Interviewer: The target is a UrcA family protein from a Deltaproteobacteria bacterium: MLRTGSRLIVIGLGLGLAVGACKRDPAAAPPCGAVGSKLLVIARNNLDGGKAQHDDTTRRAVLAQLPAMRDALVHACEDTRWSEGVRRCMVAAVDHSAFEACRAQLTDAQRQALERRGSGSR

The starting nanobody, numbered sequentially along its chain, is: QVQLQESGGGLEQAGDSLRLSCAASGLTDSTGDMGWFRQAPGKEREFVAYIMSFLGPTYYTNSVKGRFTISRDNAKNTVYLQMNSLKPEDTAVYYCARKEKPTFGFGVSDMDYWGQGTQVTVSS

Modelled complex:
């Protein structure tokens, strides 16, 4: 019983932390703040990985804008009351393409409000 | 297959204005995920202006801030570059470019599709 011997000992230590940290209520709608946090994770992963390194100047420009982009996203989500379906879609996204595709679940009015908040010239 | 076609280039005098257009054809589901780049004789291609499809922020290289404006018309799958207060230093071939997938990078190496370019020449 190879599984029984090894897993019992290792699982014992990680059990308390893993159960507590991994237990979530997937039915509870993630807050808009969690959507903003997910944007930051996806953006940093994209800029640090992927193609043979992004141009340093444009990478720095995007990194500098990320806090404003997160805030615009969170405020649009709150102000136009995004559905739990949209918020779950975005929090579950594994990359930017999946994250952006969740935008299709927004109403036209919600998409327009999001674009107005995000479209500032800098 | 995605195709990009620039138009609107020409010979201008310093201080003039010019508007470039980039029409996208082929399969495209995302809007406004395009940028403008330029290449002067003997120089490397450089970023000029970019508009992100998500959230819609715009970015400009420092030398064109306040003079150039990128915009889009999603109904026509077209992006524009309004170039005001032209300078001789703006003389270049201007290219539009697009990424295959939405990402956050907008450098030359991040672009997957390129137009053929349109010449802009600005005389003193």

Designer: All structures and binding outcomes here are computed predictions, untested by experiment.

Interviewer: What does L55M in the binder's CDR2 do?

Designer: The predicted effect is positive, and this variant becomes the running best. Methionine keeps leucine's contacts with target M69, L73 and L114 and its backbone hydrogen bond to S119, while also reaching A72 and G118. The longer, flexible chain probably fits this largely nonpolar patch better, although binder F104 loses contact with target M69.

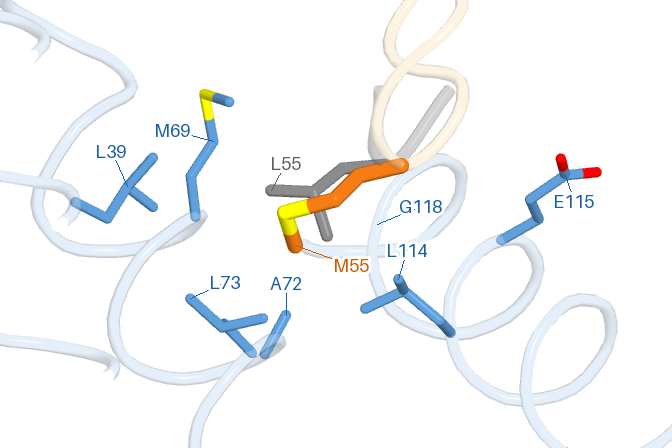
L55M near target M69, A72, L73 and L114, with the old side chain gray, the new one orange and target residues blue. Here and below, any dashes link polar atoms that lie close in one sampled model; only those that persist from model to model count as bonds in the text.

Interviewer: What about T103I in CDR3?

Designer: It is predicted to be strongly deleterious. Threonine rests against target N46, whereas the isoleucine variant cannot be placed reliably on the target. A small polar side chain may suit that asparagine better than a bulkier hydrocarbon.

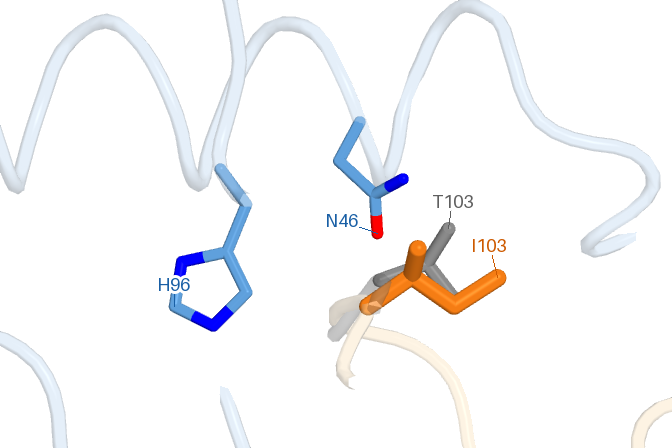
T103I beside target N46 and H96.

Interviewer: How do F104T, G107I and S109F fare together in CDR3?

Designer: Their predicted effect is very negative. Binder F104 ordinarily sits among target L39, A43, N46, L47, V62 and H96, while the other two positions only graze the surface. The variant has no dependable pose. Removing the ring from a mostly hydrophobic pocket is a plausible cause, but the three mutations cannot be separated.

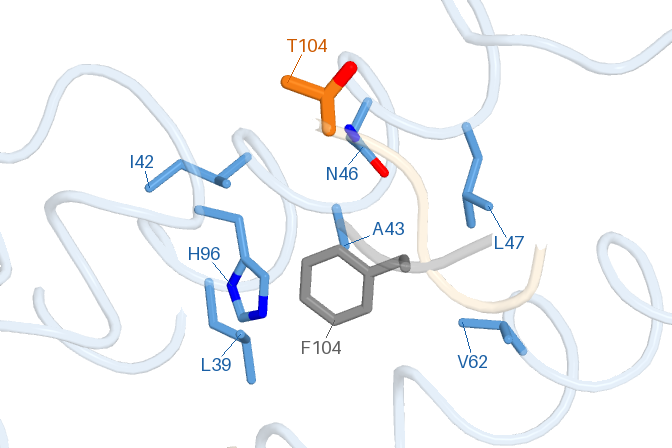
F104T laid onto the earlier pose, among target A43, N46, L47, V62 and H96.

Interviewer: And F54L in CDR2?

Designer: The prediction is strongly deleterious. Phenylalanine lies against target M90, H96, F99 and E100, and with leucine no convincing complex emerges. Leucine is also hydrophobic, so this site seems to need the size or flat face of the ring.

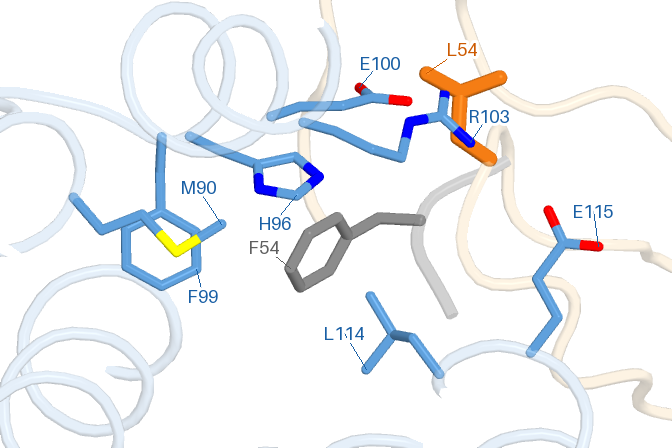
F54L laid onto the earlier pose, near target M90, H96, F99 and E100.

Interviewer: What happens with S53D and P57G in CDR2, plus G107R in CDR3?

Designer: They are predicted to be beneficial, and all three join the running best. Binder S53 hydrogen-bonds to target E100 and, through its backbone, R103. Aspartate instead forms a salt bridge with R103, though it sits near the like-charged E100. Glycine at binder position 57 gives up most of proline's contact with target M69. Binder G107 only skims target D55 and T58, whereas arginine lies along A52 and H54 and hydrogen-bonds to the backbone of G49 and A52. The pose shifts and other contacts change, so no single mutation earns the credit.

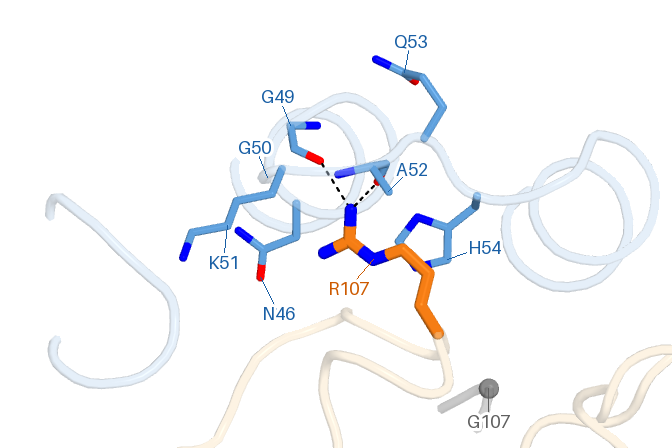
G107R alongside target G49, A52, Q53 and H54.

Interviewer: What does T31R do in CDR1?

Designer: It is predicted to be neutral, so the running best keeps threonine, which has no stable target contact. Arginine brings a positive charge near target R103, while binder D53 gains a backbone hydrogen bond to that residue and binder K65 meets target Q65. Those gains and the repulsion may cancel.

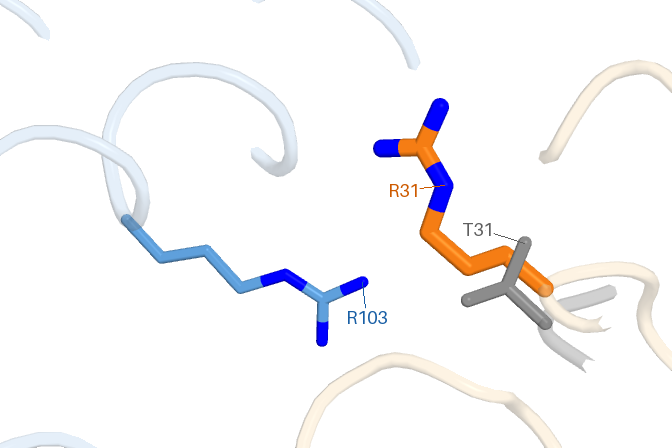
T31R near target R103.

Interviewer: How about G56K and T58D in CDR2, with F104I in CDR3?

Designer: The predicted effect is strongly negative. Beforehand, binder G56 has no lasting contact, binder T58 brushes target Q65, and F104 fills its pocket. Afterwards, the binder's placement is uncertain. Branched isoleucine may substitute poorly for the ring, but either new charge could also contribute.

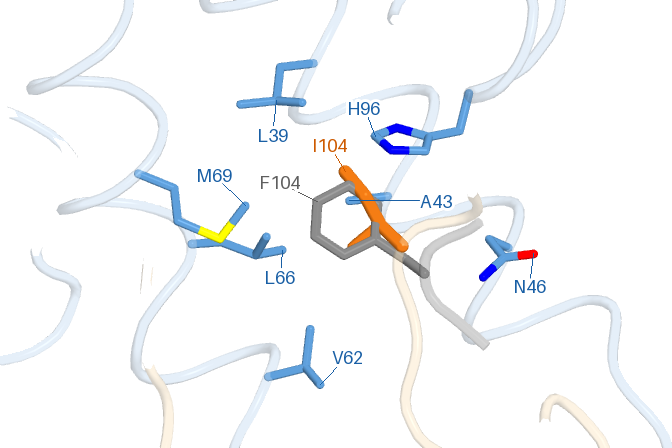
F104I among target L39, A43, N46, L66 and H96.

Interviewer: And V108P in CDR3?

Designer: This mutation is predicted to be beneficial and is carried forward. Neither valine nor proline makes a steady target contact. Elsewhere, binder F104 picks up target L47 and V62, and binder D53 gains a backbone hydrogen bond to target R103, while some contacts go, including binder M55 with target M69. Proline restricts the backbone, so it may hold CDR3 in a shape that seats F104 better.

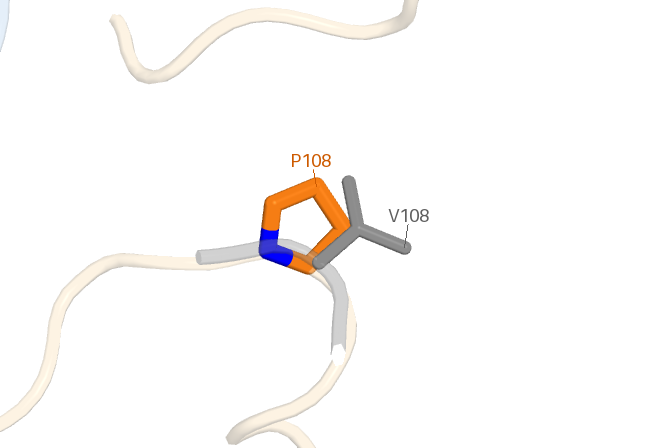
V108P, with no target residue close enough to be drawn.

Interviewer: What comes of F54Y and G56T in CDR2, with P102N in CDR3?

Designer: Together they are predicted to be highly deleterious. In the running best, F54 contacts target M90, F99, E100, R103 and L114. Binder G56 grazes target E115, G118 and S119, and binder P102 rests on target S97, sharing a backbone hydrogen bond. The variant yields no trustworthy pose. A buried hydroxyl, crowding at the glycine or a looser CDR3 could each be responsible.

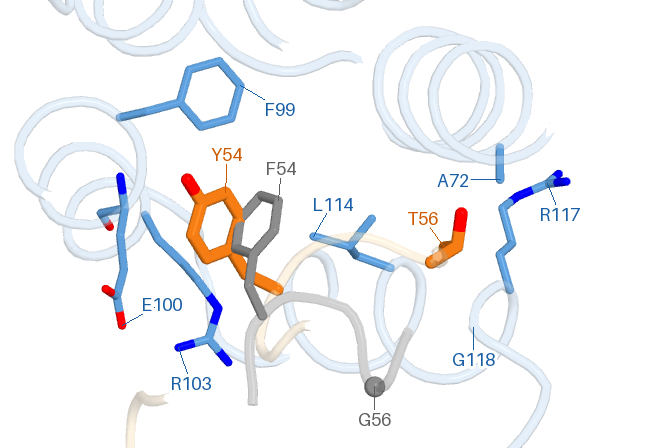
F54Y and G56T near target F99, E100, R103, L114 and G118.

Interviewer: What does F104S do by itself?

Designer: It has a large negative predicted effect. The binder's ring touches target A43, N46, L47, V62 and H96, and with serine the complex cannot be modelled with confidence. This variant isolates the position, suggesting that a small polar side chain leaves too much of the pocket empty.

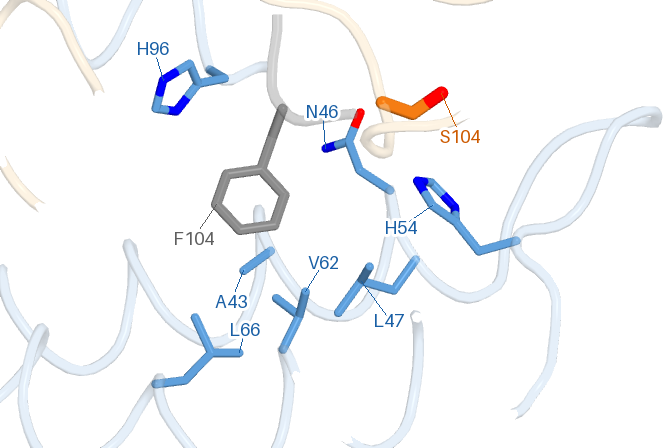
F104S laid onto the earlier pose, among target A43, N46, L47, V62 and H96.

Interviewer: And G56D in CDR2, combined with F104L and F106R in CDR3?

Designer: That combination is predicted to be strongly deleterious. It replaces both the pocket ring and binder F106, which lies against target V62 and hydrogen-bonds through its backbone to H54. It also adds an acid near target E115. No reliable pose results, so lost packing and charge repulsion are only possible explanations.

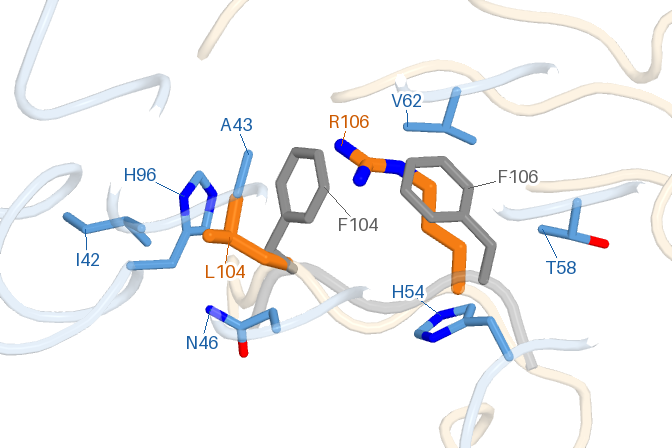
F104L and F106R laid onto the earlier pose, near target N46, H54, V62 and H96.

Interviewer: How do P102Y, F106D and R107I fare in CDR3?

Designer: The predicted effect is sharply negative. Tyrosine contacts target H96 and E100 in place of proline's hold on S97. Aspartate hydrogen-bonds to target H54 but loses phenylalanine's contact with V62. Isoleucine reaches target T58 and V62 and makes a backbone hydrogen bond to H54, giving up arginine's bond to A52. The new contacts apparently fail to replace the old, though each mutation's share is unknown.

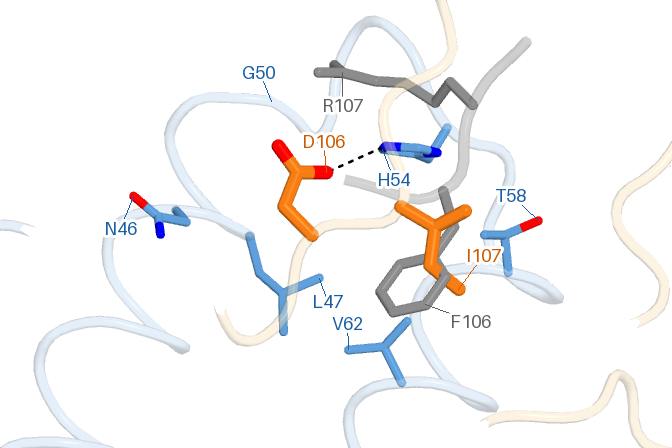
F106D and R107I near target H54, T58 and V62, with the old binder laid onto the new pose.

Interviewer: What about T58S in the binder's CDR2?

Designer: It is predicted to be very deleterious. Threonine lightly touches target Q65 and M69, and serine does the same while also brushing G118 and S119. Binder M55 loses target G118, and binder P102 gains target E100. These small changes do not explain so large a drop.

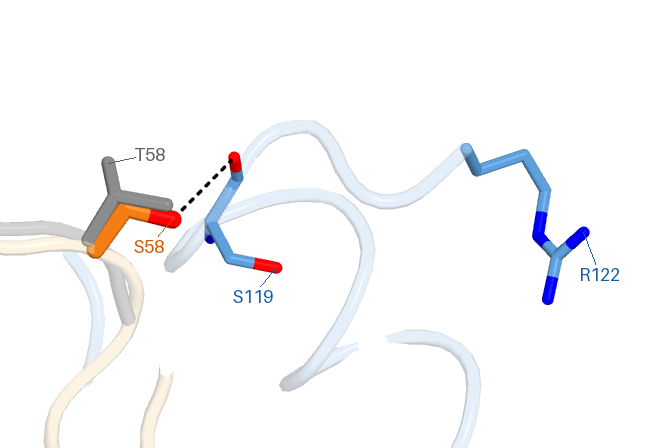
Binder T58S near target S119 and R122.

Interviewer: And F104Y in CDR3?

Designer: The predicted effect is negative, though milder than with serine. Tyrosine stays in the pocket, trading target L47 and V62 for L39 and L66 and adding a backbone hydrogen bond to N46. Other contacts appear, but binder P102 loses its bond to target S97. The ring probably preserves much of the fit, while the hydroxyl may force a less favorable seating.

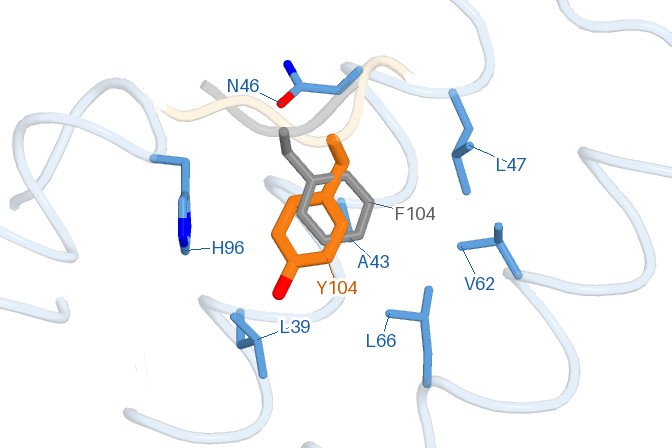
F104Y among target L39, N46, L47, V62 and L66.

Interviewer: What does R107K do in the same loop?

Designer: It is predicted to be strongly deleterious. Lysine still lies along target A52 and H54 but lacks the hydrogen bond to the A52 backbone, and binder F104 loses target L47. Since the charge is unchanged, arginine's reach and hydrogen-bonding geometry seem to matter.

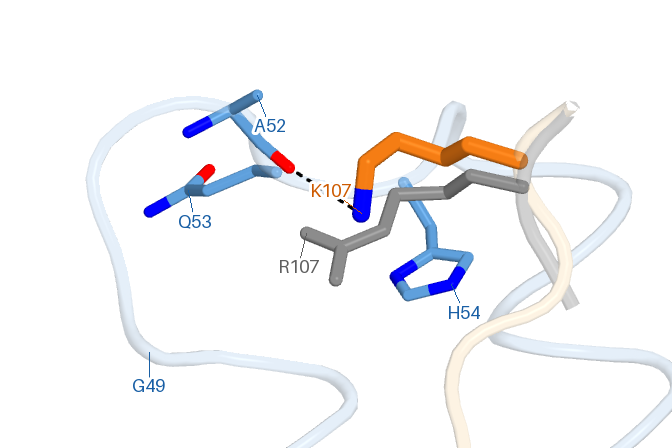
R107K beside target G49, A52, Q53 and H54.

Interviewer: How does F106R fare alone?

Designer: Its predicted effect is very negative. Phenylalanine sits by target H54 and V62, but the variant adopts a different pose, with arginine forming a salt bridge to target E100 near the like-charged R103. A charge probably suits the nonpolar V62 surface poorly, and the new bridge does not appear to compensate.

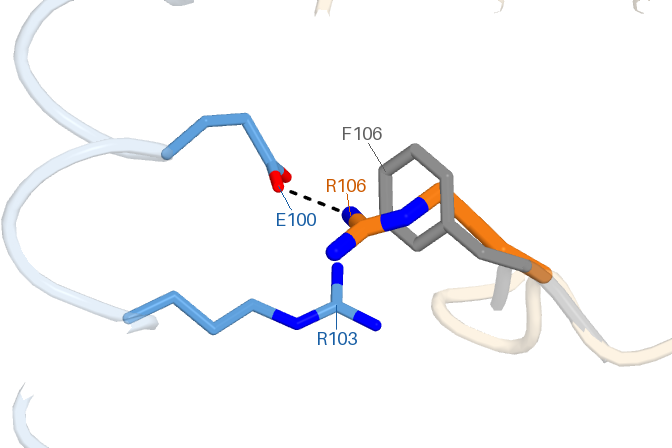
F106R near target E100 and R103, with the old binder laid onto the new pose.

Interviewer: Which design is best overall?

Designer: The one carrying S53D, L55M, P57G, G107R and V108P. It is predicted to be far better than the start, with a confidently modelled interface. Its sequence is: QVQLQESGGGLEQAGDSLRLSCAASGLTDSTGDMGWFRQAPGKEREFVAYIMDFMGGTYYTNSVKGRFTISRDNAKNTVYLQMNSLKPEDTAVYYCARKEKPTFGFRPSDMDYWGQGTQVTVSS

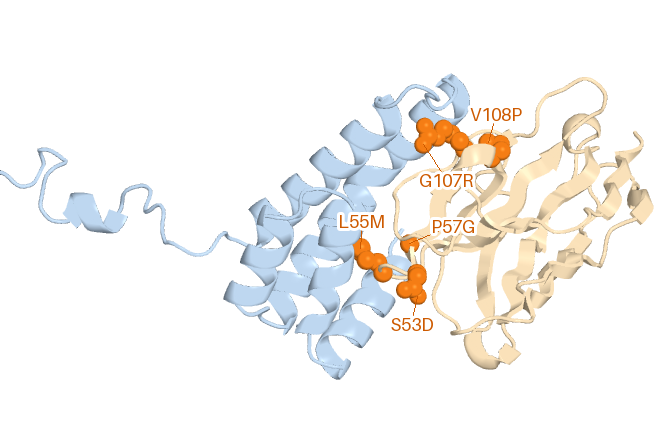
The whole final complex, with the target pale blue, the binder pale orange and side chains that differ from the start as orange spheres.

Interviewer: What does this target want from a binder?

Designer: The predictions favor phenylalanine at three binder positions: 54 against target M90 and F99, 104 in the pocket around target A43, L47 and H96, and 106 on target V62. They prefer methionine at binder position 55, by target A72, L73 and L114, and arginine at binder position 107, bonding to the backbone of target A52. Proline is favored at binder position 108, perhaps for loop shape. Binder D53 pairs with target R103, although its benefit is never isolated.

They disfavor shrinking the binder's side chains at 54 or 104, adding a hydroxyl at 104 or placing arginine at 106. Even modest binder mutations such as T58S, T103I and R107K carry large predicted costs, so both threonines and the arginine are best kept.